Side-chain changes in a minibinder for an ATP synthase subunit

The target is the ATP synthase F1 complex delta/epsilon subunit N-terminal domain-containing protein from Bacteria candidate phyla.

Target sequence: MSSAPSSQILQVIIRLKDRILWQGEATSFSSTNQIGPFDILPEHARFVGLIEQYITVHTLTKEEKWPIAKGILSVKDSVVEAYLDY

Starting binder sequence: MTKEEAIRLIKAYSRKLLRLIDIMENDGDKYSKALKEIIKTMEKIREIAHKFKDDEDVKKEIYKFLFGVGEPPGNFGTKYLRYPGLQ

The two are predicted to dock like this:
Amino acid sequence: MSSAPSSQILQVIIRLKDRILWQGEATSFSSTNQIGPFDILPEHARFVGLIEQYITVHTLTKEEKWPIAKGILSVKDSVVEAYLDY
Amino acid sequence: MTKEEAIRLIKAYSRKLLRLIDIMENDGDKYSKALKEIIKTMEKIREIAHKFKDDEDVKKEIYKFLFGVGEPPGNFGTKYLRYPGLQ
């Protein structure tokens, strides 16, 4: 069993037009932009950017991965929101 | 385009992006249009970043938009965090 909640956890919300594709706690969020792959970790500074190709979310126990076309990522206060265009 | 115009545009685009994100969260009928407009606006910011790649004041304003502060985080410019035109 993990210890108490900590600042080492992201809150991730992956959105589509009509629904949330995935929502939960994570230790990292990864995607790509036109230069290459990047990671968002807990306590990351604010970030807004384009994403493409895929999203990978690592939780405490597993890895979730989705292919994507294009979207935007908004990161603030350890909350990561991705807005996809399928 | 002058440097002053570039800074003014980046500030205006930043406010526009926040409004469009709010639309996507609250109005499903407008989601697809808002997302396409955000992508277009981000591409315009990238074009300004390329044109002013050597201008520290313009770069600082783009960093404020991207990171919320006028400087990049420590992992900026690594394979884990890059933004075209600013490295």

All structures here are computed, and every effect on binding is a prediction rather than a measurement.

The first design changes binder Ile21 to Tyr, Asn75 to Arg and Arg82 to Leu. On the target, Ile21 of helix 1 meets Ile72 and Tyr83, while loop residue Asn75 grazes His44 and loop residue Arg82 contacts Asn33 and Ile35. Predicted binding is about the same, so the starting design stays. Tyr21 lies against target Val48 and Ile72, and Arg75 pairs with target Glu43, but Leu82 loses the arginine's contacts. Gains and losses may cancel.

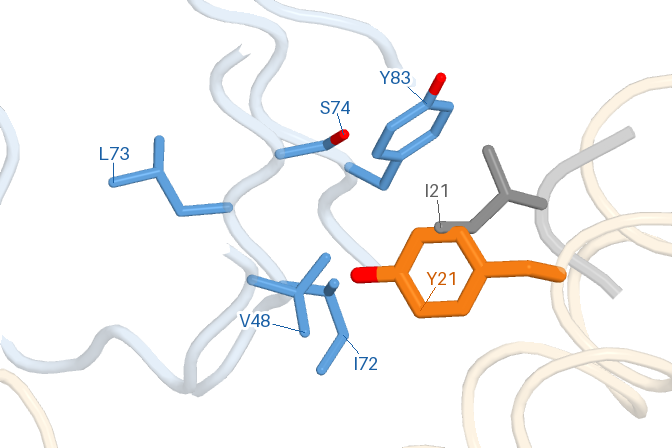
Ile21 to Tyr, with the old side chain gray, the new one orange, and target residues including Val48, Ile72 and Tyr83 blue. Here and below, any dashes link polar atoms that lie close in one sampled model; the text follows the consensus of the predictions, so the two can differ.

Next, Arg82 to Ser alone replaces the residue that touches target Ile35 and hydrogen-bonds through its backbone to target Asn33. The mutation is predicted to leave binding essentially unchanged and is not kept. Serine finds no lasting partner, suggesting those loop contacts matter little.

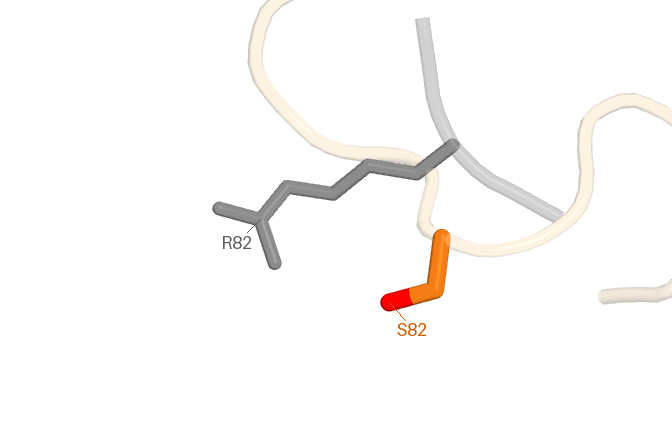
Arg82 to Ser, with the old binder overlaid on the new pose and no target residue near enough to draw.

In helix 2, Tyr31 to Trp replaces a ring that rests against target Leu16, Lys17 and Tyr83 and hydrogen-bonds to the target backbone at Arg15 and Leu84. Predicted binding holds level, and tyrosine stays. Tryptophan covers the same site without the hydrogen bonds, perhaps compensating with its larger surface.

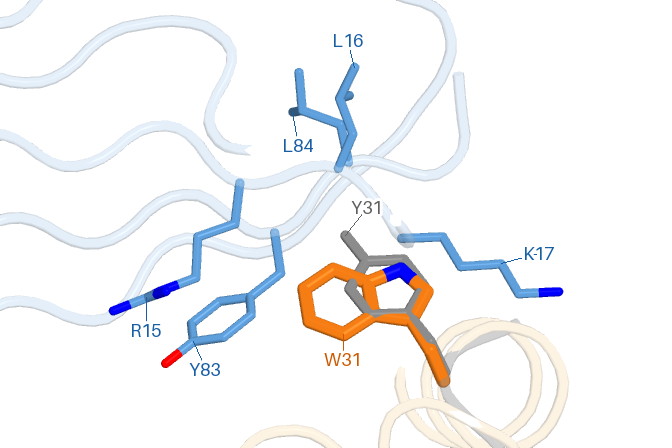
Tyr31 to Trp among target Arg15, Leu16, Lys17, Tyr83 and Leu84.

In helix 3, Leu66 to Gln alters a residue whose backbone bonds to that of target Phe47 and Val48. This is predicted to strengthen binding and is carried forward. The binder shifts, leaving Gln66 only grazing target Val48, while binder Ile21, Phe65 and Phe67 gain contacts with that valine. The benefit may come from this repositioning.

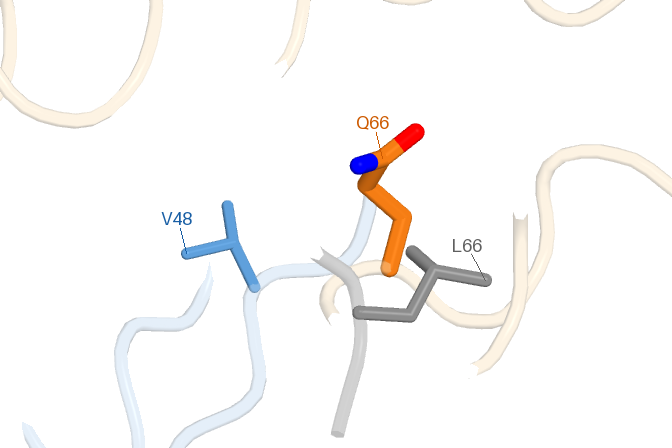
Leu66 to Gln beside target Val48.

The next design combines Leu17 to Ile, Tyr31 to Thr and Arg46 to Met. Binder Leu17 has no steady partner, Tyr31 occupies its site by target Leu16, and binder Arg46 hydrogen-bonds to target Gln34. Together they are predicted to strengthen binding, and all are kept. Ile17 and Thr31 make no lasting contact and Met46 only faint ones, but the pose moves and binder Gln66 gains a backbone bond to target Val48. No single mutation can be credited.

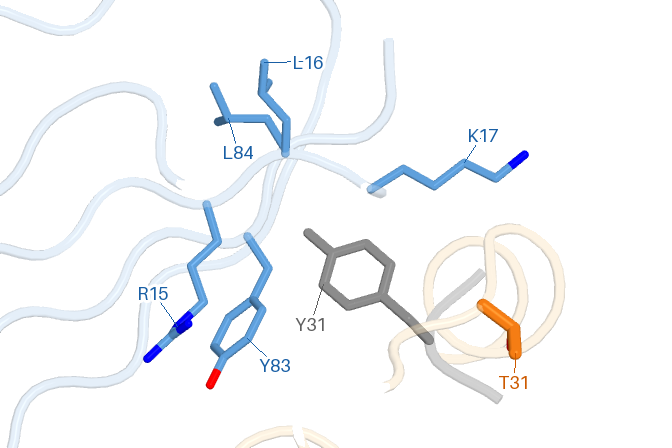
Tyr31 to Thr near target Arg15, Leu16, Lys17 and Tyr83.

Leu35 to Arg, Ile39 to Thr and Met42 to Ile alter the face of helix 2 that covers target Leu50, Ile72 and their neighbors. The set is predicted to weaken binding greatly and is dropped. Arg35 reaches the backbone of target Leu16, but Thr39 and Ile42 cover less of the target. Charge and shorter side chains probably suit this largely nonpolar patch poorly.

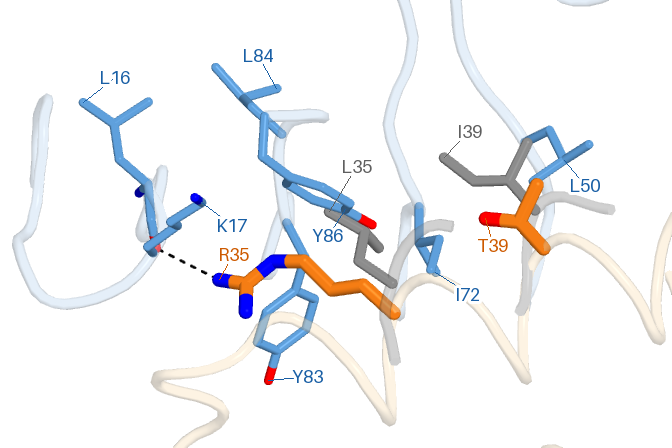
Leu35 to Arg and Ile39 to Thr against target Leu16, Leu50, Ile72 and Tyr83.

Another design makes Ile21 to Val, Glu25 to Leu and Gln66 to Leu. On the target, Ile21 touches Ile72, Glu25 hydrogen-bonds to Ser74 near the like-charged Glu81, and Gln66 meets Phe47 and Val48. Predicted binding weakens sharply, so none is kept. The binder cannot be placed reliably, leaving no contacts to explain why.

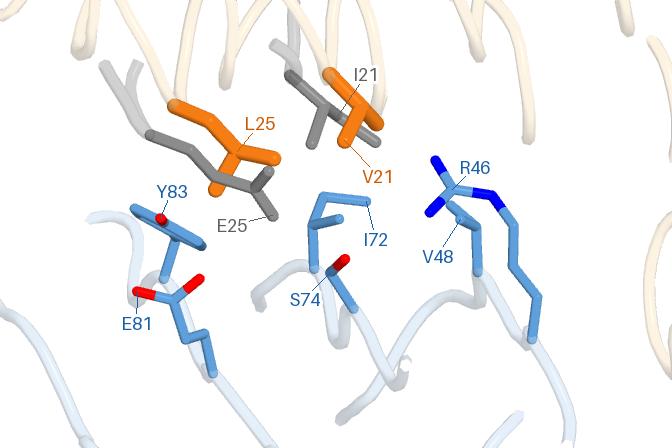
Glu25 to Leu and Ile21 to Val, with target Ile72, Ser74, Glu81 and Tyr83.

Lys30 to Leu, Phe67 to Asp and Lys79 to Tyr come next. Neither lysine has a steady partner, while Phe67 leans on target Phe47. These mutations are predicted to weaken binding greatly and are discarded. Leu30 stays clear of the target, and Asp67 and Tyr79 only brush it. Trading an aromatic contact for a carboxylate is a likely cost.

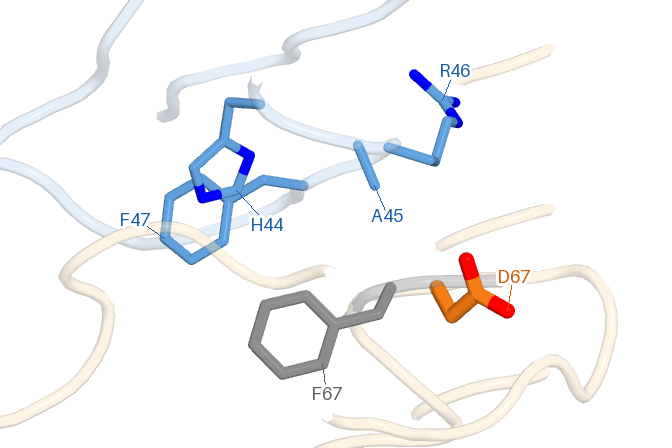
Phe67 to Asp near target His44, Ala45, Arg46 and Phe47.

Lys64 to Gly, Phe67 to Gln and Leu81 to Lys affect, respectively, a backbone bond to target Arg46, the ring contact with target Phe47, and light contact with target Asp39 and Leu41. Much weaker binding is predicted, and the best design so far stands. Gly64 and Lys81 lose touch, and Gln67 hardly reaches Phe47. Again the missing ring may matter, and glycine may also loosen helix 3.

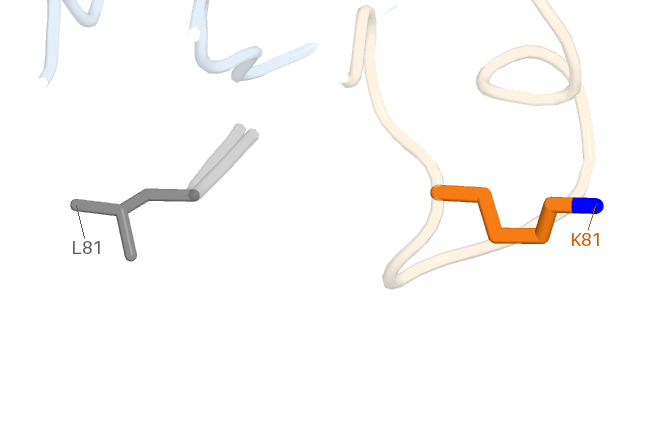
Leu81 to Lys, with the old binder overlaid on the new pose and no target residue within drawing range.

Now consider Phe65 to Ala, Arg82 to Lys and Gly85 to Ser. On the target, Phe65 contacts Arg46 and Val48, Arg82 now forms a salt bridge with Asp39, and Gly85 skims Asn33 and Ile35. The combination is predicted to weaken binding greatly and is set aside. Ala65 scarcely reaches Val48, Lys82 loses the salt bridge, and Ser85 has no partner. Lost nonpolar cover and lost charge pairing could both contribute.

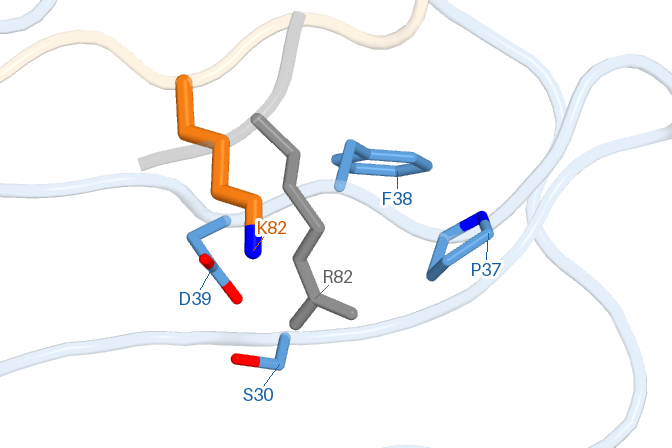
Arg82 to Lys near target Pro37, Phe38 and Asp39.

The following design makes Thr31 to Tyr, Ile38 to Ala and Leu81 to Gln. Thr31 has no steady contact, Ile38 touches target Ile72, and Leu81 grazes target Asp39 and Leu41. It is predicted to strengthen binding greatly and becomes the best design so far. Tyr31 regains its place against target Leu16, Lys17 and Tyr83 and its bonds to the target backbone, Ala38 still meets Ile72, and Gln81 is free. Tyrosine plausibly helps, though it is not isolated here, the pose shifts, and an earlier design improved while losing it.

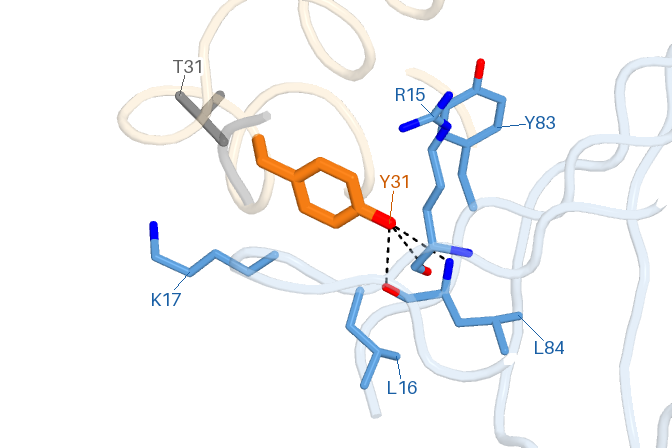
Thr31 to Tyr among target Arg15, Leu16, Lys17, Tyr83 and Leu84.

Phe65 to Gly, Lys79 to Glu and Arg82 to Lys follow. Phe65 covers target Val48, Lys79 brushes target Asp39, and Arg82 now lacks a partner. Binding is predicted to weaken, so they are dropped. Gly65 keeps the backbone bond to target Arg46 but leaves Val48, Glu79 is free, and Lys82 meets target Leu41. As with alanine, losing the ring at position 65 may be costly.

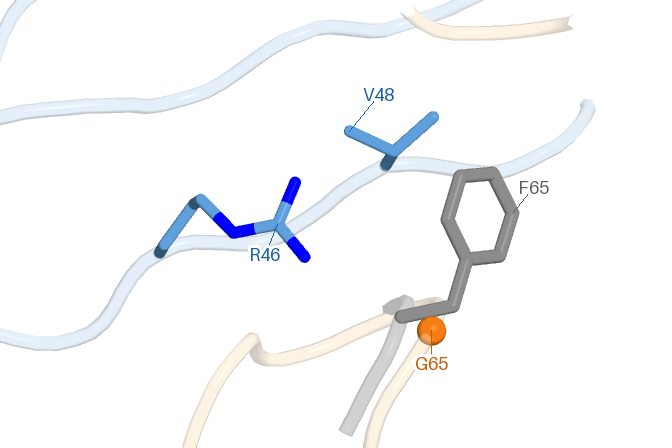
Phe65 to Gly beside target Arg46 and Val48.

Glu43 to Asp, Phe65 to Leu and Phe67 to Leu change the binder's salt bridge to target Lys70 and its rings on target Val48 and Phe47. The prediction is weaker binding, and none is retained. Leu65 still touches Val48, but Asp43 loses the bridge and Leu67 makes only glancing contact. These smaller side chains seem to lack the reach.

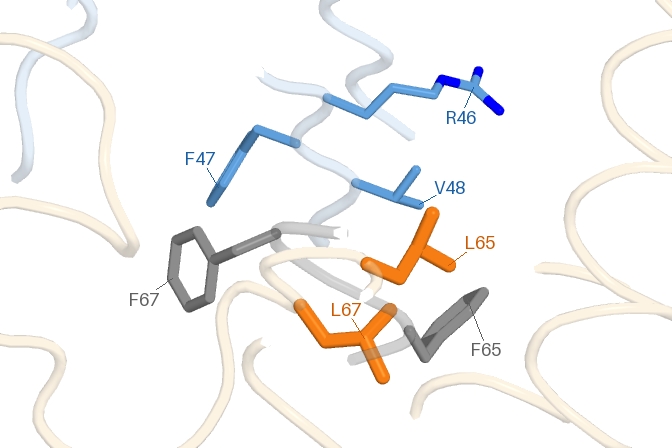
Phe65 to Leu and Phe67 to Leu along target Arg46, Phe47 and Val48.

Next come Met42 to Gln, Gln66 to Met and Phe67 to Leu. Met42 spans target Val48, Gly49, Leu50 and Ile72, while Gln66 and Phe67 hold the target strand at Phe47 and Val48. This design is predicted to weaken binding and is not kept. Met66 retains a backbone bond to Val48, but Gln42 loses Val48 and Ile72, and Leu67 only skims Phe47. Reduced nonpolar contact is a likely cause.

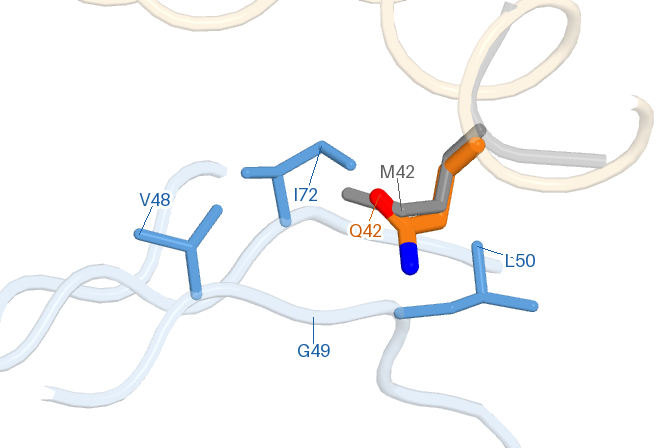
Met42 to Gln over target Val48, Gly49, Leu50 and Ile72.

Ile39 to Ala alone changes a helix 2 residue lying against target Leu50, Lys70, Gly71 and Ile72. Predicted binding weakens, so isoleucine stays. Alanine reaches only Lys70, suggesting that the branched side chain usefully fills this space.

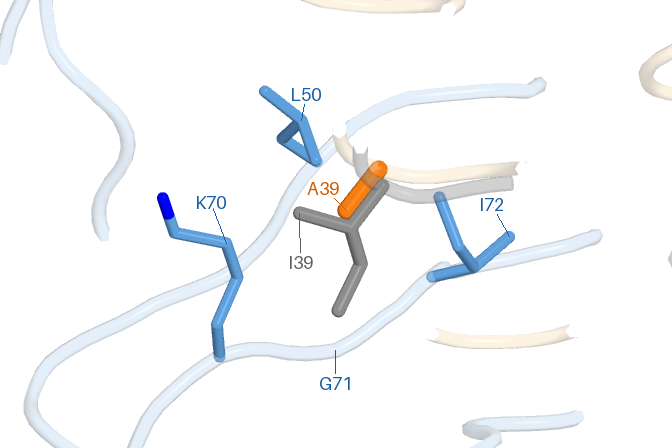
Ile39 to Ala beside target Leu50, Lys70, Gly71 and Ile72.

Met42 to Leu, Gln66 to Lys and Phe67 to Ile revisit the residues along the target strand from Phe47 to Leu50. They are predicted to weaken binding and are discarded. Leu42 loses target Val48, Lys66 loses the backbone bonds, and Ile67 has no steady contact. The shifted binder appears to fit this strand less closely.

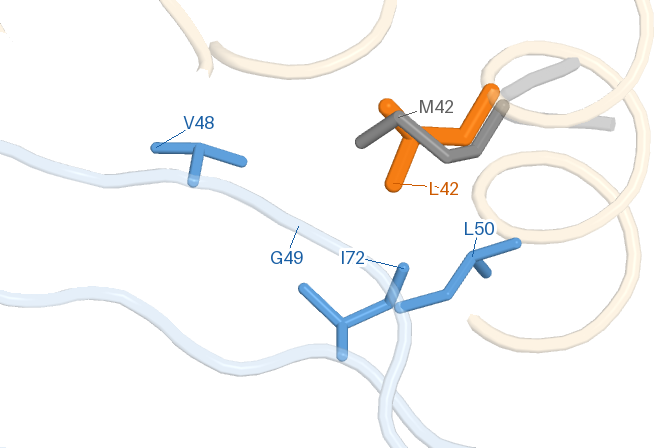
Met42 to Leu over target Val48, Gly49, Leu50 and Ile72.

Another design combines Leu18 to Arg, Ile39 to Tyr and Phe67 to Trp. On the target, Leu18 grazes Arg46, Ile39 sits between Leu50 and Ile72, and Phe67 meets Phe47. Binding is predicted to weaken greatly, and the set is dropped. Trp67 keeps Phe47, but Arg18 approaches the positive target Arg46, Tyr39 loses target Gly71 and Ile72, and binder Glu43 loses its salt bridge. Repulsion and excess bulk may both contribute.

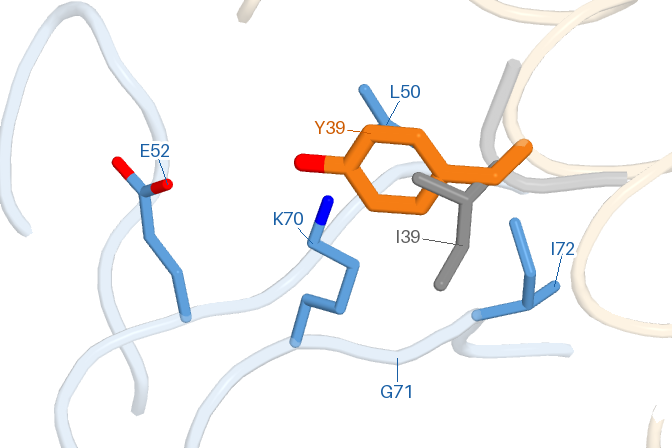
Ile39 to Tyr near target Leu50, Lys70, Gly71 and Ile72.

Gly28 to Pro alters a helix 2 residue whose backbone hydrogen-bonds to target Lys17. Predicted binding is about the same, and glycine stays. Proline only brushes target Lys17 and Asp18, so that bond seems dispensable.

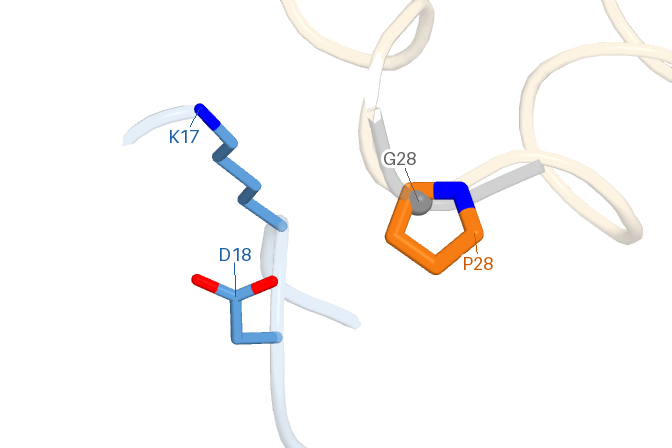
Gly28 to Pro beside target Lys17 and Asp18.

The best design overall carries Leu17 to Ile, Ile38 to Ala, Arg46 to Met, Leu66 to Gln and Leu81 to Gln, with Tyr31 restored. It is predicted to bind far more strongly than the start, with a confidently modeled interface.

Final binder sequence: MTKEEAIRLIKAYSRKILRLIDIMENDGDKYSKALKEAIKTMEKIMEIAHKFKDDEDVKKEIYKFQFGVGEPPGNFGTKYQRYPGLQ

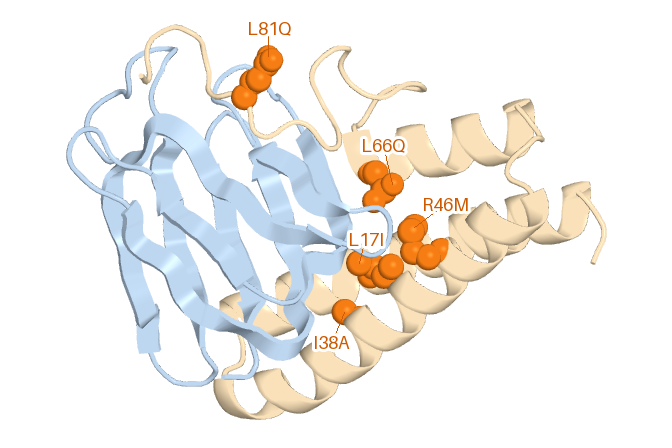
The final complex, with the target pale blue, the binder pale orange, and side chains that differ from the start as orange spheres.

The predictions favor a binder that covers target Val48, Leu50, Ile72 and Tyr83 with well-fitted nonpolar side chains: Ile21, Leu35, Ile39 and Met42, with alanine sufficient at 38. At the edges of this patch, they favor tyrosine or tryptophan at binder position 31 and a glutamate at 43 that reaches target Lys70. Along the target strand from Arg46 to Val48, they favor Phe65 and Phe67 flanking Gln66, which pairs with the target backbone. They disfavor shrinking Ile39 and, judging from combined mutations, placing polar or oversized residues on the nonpolar face, replacing either phenylalanine, or bringing positive charge near target Arg46.